A methionine on one strand of the target, a fibronectin-binding protein from Rhodobacterales, lies where both helices of a 73-residue minibinder cross its surface. All structures and binding effects described here come from computation, and none has been measured.

Target sequence: MRALLLSACLLATPLIAQENLNHEGSVGIAGRYTVEGINPDRSAYNGTLEMTQDGDLYRIVWTIAGQRYTGQGRLEGRVLTINWDGDSTPVVYVVMPNGALHGTWSDGYALERLQPQR

Starting binder: QALFARASDAGLTRRERRRRRRVRNEFGRGLRQIAEDIEERERDGDDDPDEPSVEELESRAEDLWEAADLALQ

Here is the predicted structure of the unmutated complex.
Amino acid sequence: MRALLLSACLLATPLIAQENLNHEGSVGIAGRYTVEGINPDRSAYNGTLEMTQDGDLYRIVWTIAGQRYTGQGRLEGRVLTINWDGDSTPVVYVVMPNGALHGTWSDGYALERLQPQR
Amino acid sequence: QALFARASDAGLTRRERRRRRRVRNEFGRGLRQIAEDIEERERDGDDDPDEPSVEELESRAEDLWEAADLALQ
């Protein structure tokens, strides 16, 4: 005989609660990135970046040449604007659909791009 | 600690400073246009064959970087 019908367990599945947070207007940019940049004096730099999100606030920690820098700001649409201690002008990134960020700092005279490492 | 390296305009000629300003302006304008195009695409919700694809916009951002990097040397 075959009692194949252990249907069972209609285990109510919280699985349906796992909505993809990347639906339209995705804001899933928290995580780790590699950093490539060009300073205002035209020298290159690289390092890593960790981004966290607390509600509408984004926090960044850069690690460049063994030094840590911190900043915070907001995402409006695809533009992430980050303020940090050393400059009156913000770092401005554009968040690309693939998760990369391209941006400027030092009033636009320095470049930086971030690639996701998650 | 704001600077990852020192900013320097020392030794730049007037022509070199104008070129750097032009590159800065073109890069900033290009990135802003890319952001606007992405946001418009997300707002509209439909594929418009006359609008750039996601892959095209990503390639433009990388091309913009490479052009600016080369021009700032």

That methionine is Met96. Each variant edits the running best, initially the starting binder. In every contact below, the binder residue comes first and its target partners follow.

## Variant 1

A5Q enlarges loop residue Ala5, which grazes target Asn39 and Pro40. E58T shortens Glu58 of helix 2, which rests on Met96 and hydrogen-bonds to the Asn98 backbone. Together they are predicted to diminish binding. Gln5 makes only glancing contacts, and Thr58 loses the hydrogen bond and most of the packing, probably for lack of reach.

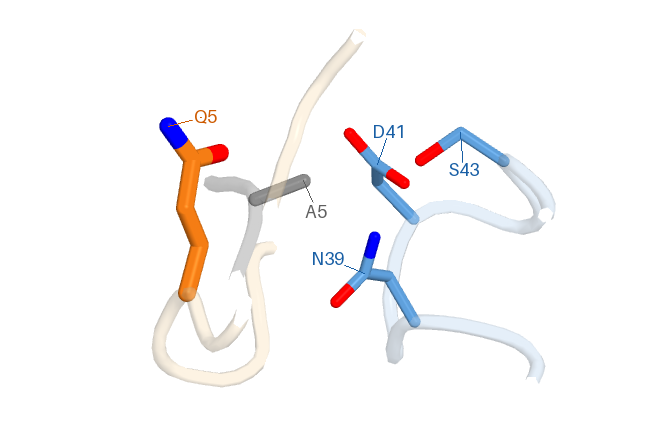
A5Q near target Asn39, Asp41 and Ser43, with the old side chain gray, the new one orange and target residues blue. Dashes in these pictures mark polar contacts in a single prediction; the text follows the consensus of the predictions, so the two can differ.

## Variant 2

L12K replaces a loop leucine that brushes target Arg42, and E62L a helix 2 glutamate lying against His102. Predicted binding diminishes. Lys12 finds no lasting partner, Leu62 only skims His102 and Arg113, and binder Arg24 loses its hydrogen bond to Asp107. Glutamate may suit this polar patch better than leucine.

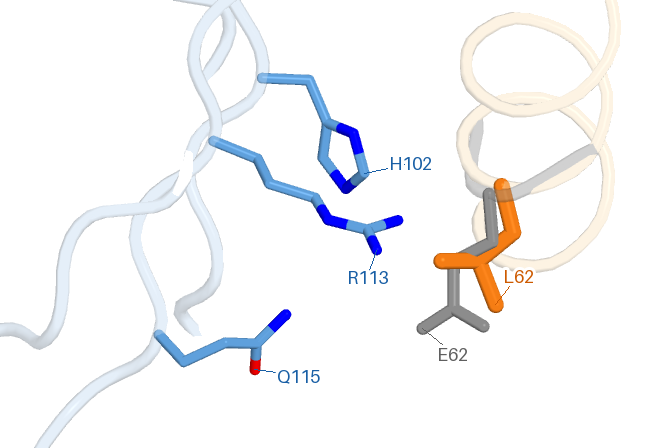
E62L beside target His102, Arg113 and Gln115.

## Variant 3

A2L, L3V and A5Q alter the N-terminal loop, where Ala2 touches target Trp84 and Gly86, Leu3 touches Trp105, and Ala5 grazes Asn39. Binding is predicted to stay about the same. All three new residues make only light contacts, suggesting that the original packing here is dispensable.

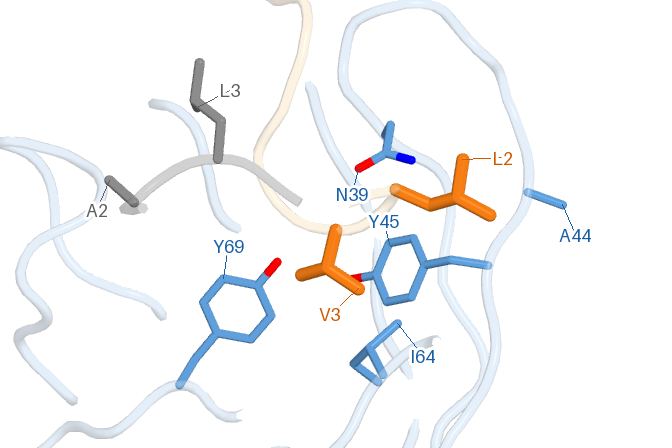
L3V and A2L near target Asn39, Tyr45 and Tyr69, with the old binder laid onto the new pose.

## Variant 4

R6Q, R24Q and E42V remove three charges. Loop residue Arg6 brushes target Asp41, while on helix 1 Arg24 forms a salt bridge with Asp107 and Glu42 another with Arg78. The edits are predicted to diminish binding greatly, and the binder cannot be placed reliably. Losing both salt bridges is a plausible cause, though no edit is isolated.

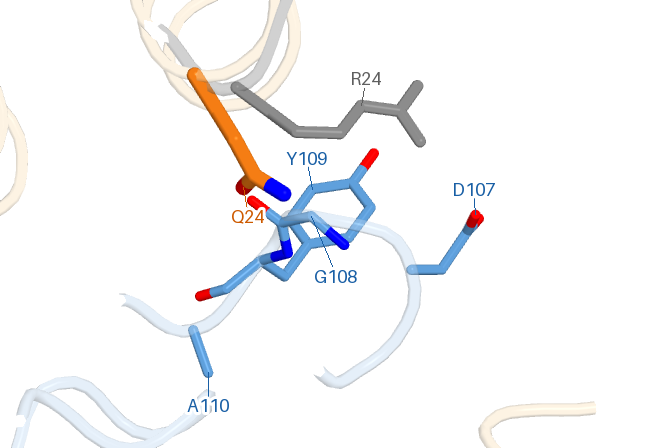
R24Q laid onto the earlier pose, beside target Asp107, Gly108 and Tyr109.

## Variant 5

W65F and D69R fall on helix 2, where Trp65 covers target Gly37, Ile38 and Leu111 through Arg113, and Asp69 meets Ile38. The pair is predicted to boost binding and joins the running best. Phe65 retains only the Leu111 to Arg113 stretch, and Arg69 lies on Ile38 despite the like charge of nearby Arg113. A smaller ring may fit this strand more easily, but the contacts do not clearly explain the gain.

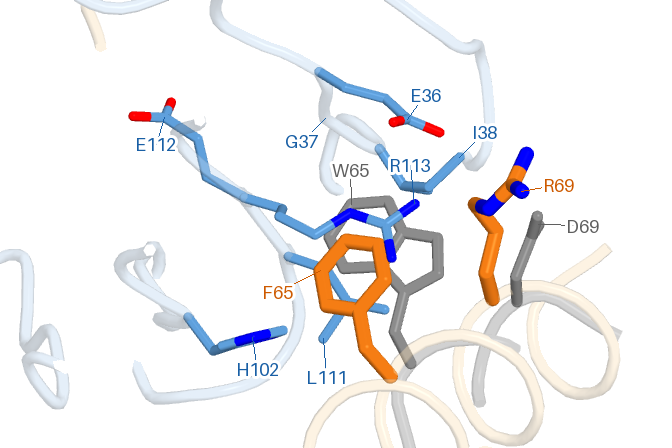
W65F and D69R against target Ile38, Leu111 and Arg113.

## Variant 6

Q1D changes the first residue, which touches target Tyr45. On helix 1, I38L replaces an isoleucine against Arg78 and Pro97, and D44E an aspartate without a steady partner. Predicted binding is essentially unchanged, so none is kept. Asp1 loses its contact, Leu38 adds Met96, and Glu44 remains free, so the effects may be small or offsetting.

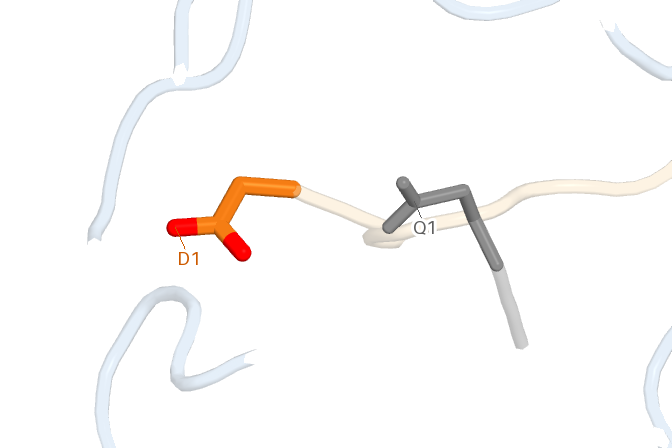
Q1D with the old binder laid onto the new pose and no target residue close enough to draw.

## Variant 7

A2Q replaces Ala2, now against target Tyr69 and Trp84, and R24I replaces the arginine paired with Asp107. This is predicted to diminish binding. Gln2 scarcely reaches Tyr69. Ile24 still lies on Gly108 and Tyr109 but forms neither the salt bridge nor the hydrogen bond to Asp107, a loss that a new bond from binder Arg21 to Tyr109 apparently cannot repay.

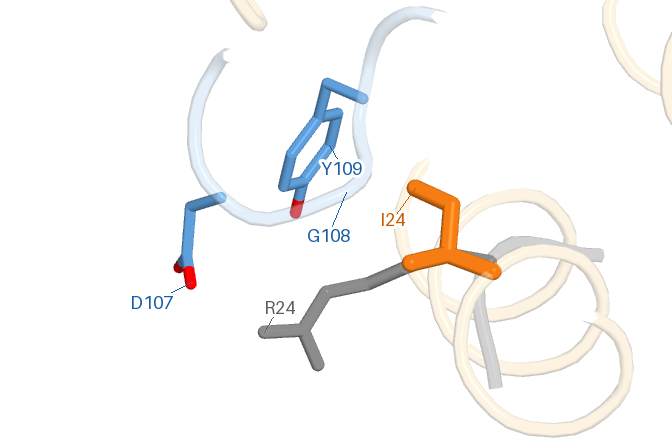
R24I beside target Asp107, Gly108 and Tyr109.

## Variant 8

R24V, F27I and L31P run along helix 1, where Arg24 pairs with target Asp107, Phe27 covers Thr104 and Leu111, and Leu31 meets Val94 and His102. Computed binding falls steeply, with no dependable pose. Proline probably disrupts the helix, compounding the loss of a charge and an aromatic ring.

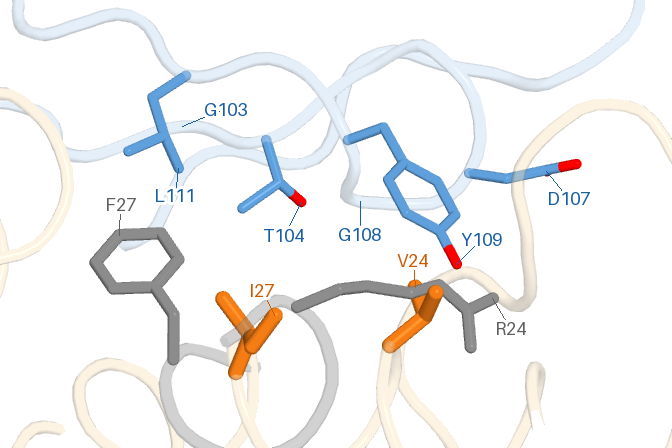
R24V and F27I near target Thr104, Asp107, Tyr109 and Leu111.

## Variant 9

A2D and L3F change two loop residues that touch target Tyr69, with Ala2 also reaching Trp84. Little change in binding is predicted, and the running best stands. Asp2 has no stable contact, but Phe3 lies against Tyr69 and Trp84 and binder Phe4 gains Tyr69, which may compensate.

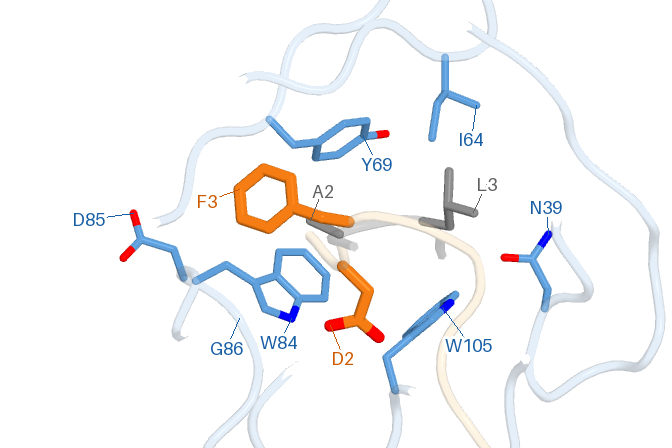
L3F and A2D near target Tyr69, Trp84 and Trp105.

## Variant 10

I34M replaces a helix 1 isoleucine on target Met96, and V54H a helix 2 valine on Pro97. The combination is predicted to diminish binding. Both new residues keep the same partners, so the contacts leave the decline unexplained.

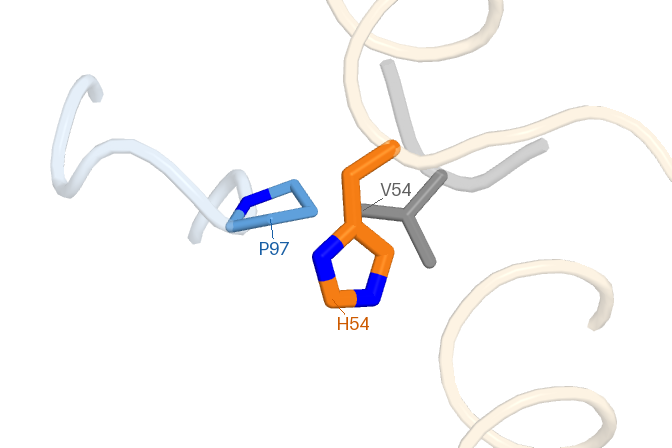
V54H beside target Pro97.

## Variant 11

A2F and R21Y introduce rings where Ala2 meets target Tyr69 and Trp84 and Arg21 grazes Tyr109. E58L replaces the glutamate spanning Met96 to Asn98. Predicted binding diminishes sharply, and no trustworthy pose emerges. A leucine side chain cannot hydrogen-bond to the Asn98 backbone, a likely cost, though either ring could contribute.

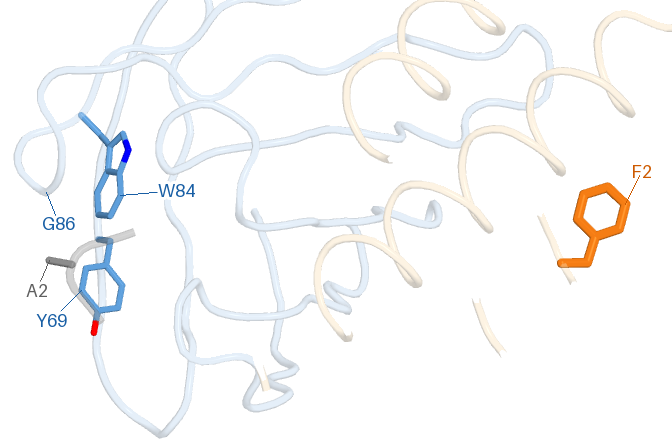
A2F laid onto the earlier pose, near target Tyr69, Trp84 and Gly86.

## Variant 12

L31F enlarges the leucine on target Val94 and His102, F65G removes the ring over Leu111 to Arg113, and Q73M changes the last residue, whose backbone bonds to Arg42. A large loss of binding is predicted, leaving the binder's placement uncertain. Glycine probably empties a packing site and loosens helix 2, while Phe31 may crowd the interface.

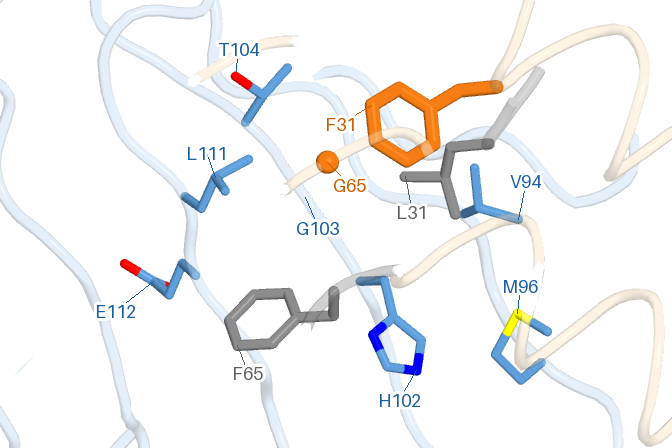
L31F and F65G near target Val94, His102 and Leu111.

## Variant 13

I38L, at the contact with target Arg78 and Pro97, accompanies E58W, at the hydrogen bond to Asn98. They are predicted to diminish binding severely, and no reliable complex results. Because Leu38 is tolerated in variant 6, suspicion falls on Trp58, which is bulky and lacks glutamate's acceptor oxygens.

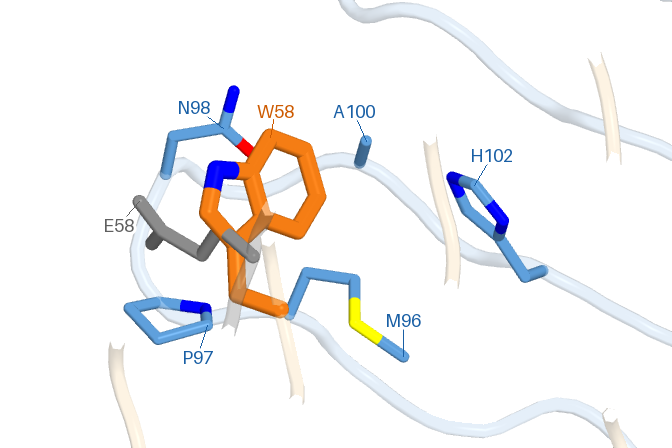
E58W beside target Met96, Pro97 and Asn98.

## Variant 14

Q1N and L3T alter loop contacts with target Tyr45 and Tyr69. E39W replaces a helix 1 glutamate that lies along Gly77 and Arg78 and bonds to the latter's backbone. Modelled binding diminishes. Asn1 and Thr3 make no lasting contact, and Trp39 keeps only Gly77. Since other edits at positions 1 and 3 are tolerated, the lost hydrogen bond seems the likelier cause.

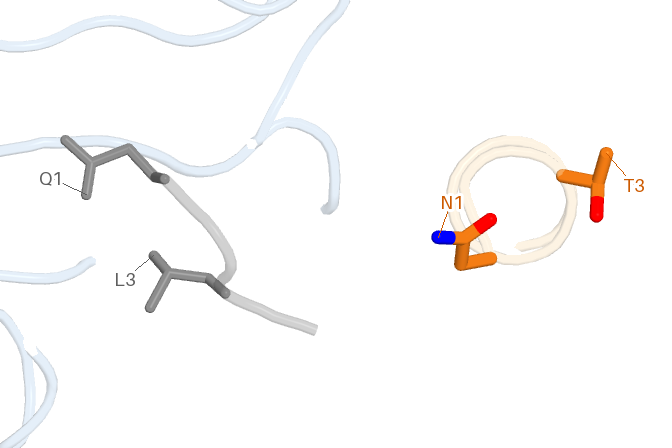
Q1N and L3T with the old binder laid onto the new pose and no target residue within drawing distance.

## Variant 15

L3A trims the leucine on target Tyr69, and V54R lengthens the residue on Pro97. Predicted binding holds roughly level, and neither edit is retained. Ala3 brushes several residues, while Arg54 still rests on Pro97, perhaps through its aliphatic stem. Position 54 therefore does not seem to require a small side chain.

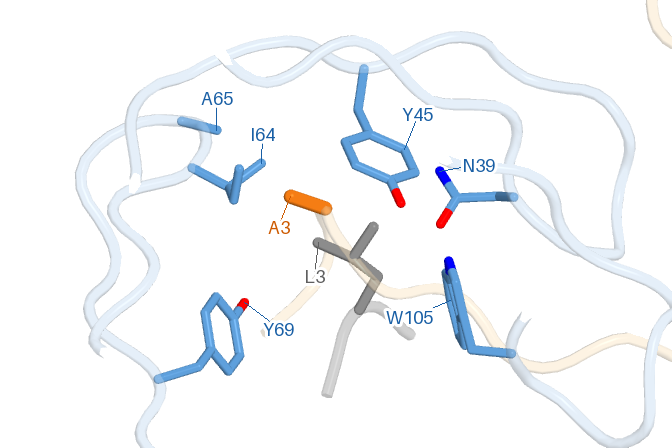
L3A near target Tyr45, Ile64 and Tyr69.

## Variant 16

E42Q neutralizes the salt-bridge partner of target Arg78, and E58L replaces the glutamate bonded to Asn98. Binding is predicted to diminish greatly. The pose shifts, with Gln42 bonding to the Arg78 backbone and Leu58 meeting Arg78, Met96 and Pro97. Farther away, binder Phe27 leaves Thr104 and Leu111, and Arg24 loses its hydrogen bond to Asp107. One or both glutamates thus appear to hold the helices in register.

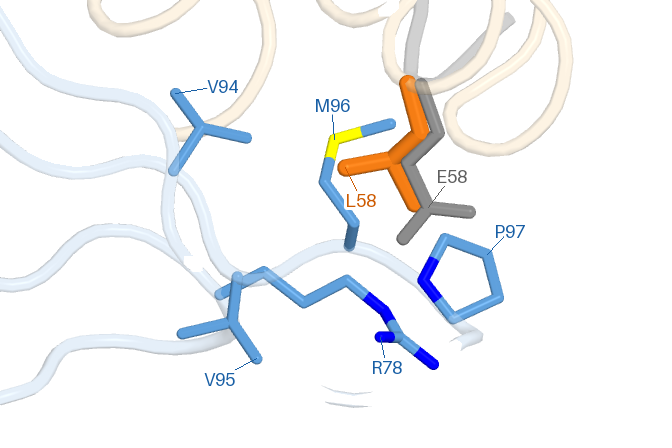
E58L near target Arg78, Met96 and Pro97, with the old binder laid onto the new pose.

## Variant 17

F27Y and F65Y add hydroxyls to the two rings flanking target Leu111, and I38L reshapes the contact with Arg78 and Pro97. The three are predicted to boost binding and are carried forward. Tyr27 keeps its packing and gains a hydrogen bond to the Gly103 backbone, Leu38 adds Met96, and Tyr65 retains its partners. The new bond is a plausible explanation, especially as Leu38 brings no evident gain in variant 6, but no edit is tested alone.

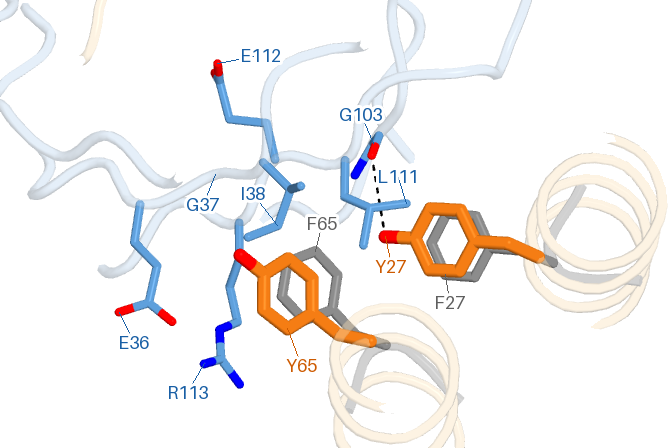
F65Y and F27Y near target Gly103, Leu111 and Arg113.

## What the target favors

Variant 17 is the best design overall. It differs from the start by F27Y, I38L, W65Y and D69R, and is predicted to bind better, with a confidently modelled interface.

Final binder: QALFARASDAGLTRRERRRRRRVRNEYGRGLRQIAEDLEERERDGDDDPDEPSVEELESRAEDLYEAARLALQ

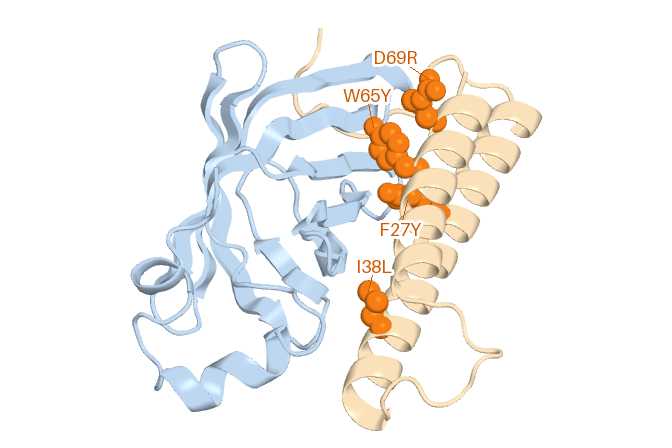
The final complex, with the target pale blue, the binder pale orange and side chains that differ from the start as orange spheres.

The predictions favor a hydrophobic center held in place by polar anchors. In the center, binder positions 27 and 65 suit aromatic rings around target Leu111, both tyrosine in the best design. The binder's aliphatic Leu31, Ile34 and Leu38 cover the surface around target His102 and Met96. The apparent anchors are Arg24 to target Asp107, Glu39 and Glu42 to Arg78, and Glu58 to the Asn98 backbone. Every variant that replaces one of these fares worse, although always alongside other edits.

The binder's first three positions tolerate varied side chains, whereas Phe4, nestled among target aromatics including Trp62 and Trp105, remains untested. The predictions argue against trading the anchors for hydrophobic or shorter residues and, more tentatively, against proline at position 31 or glycine at position 65.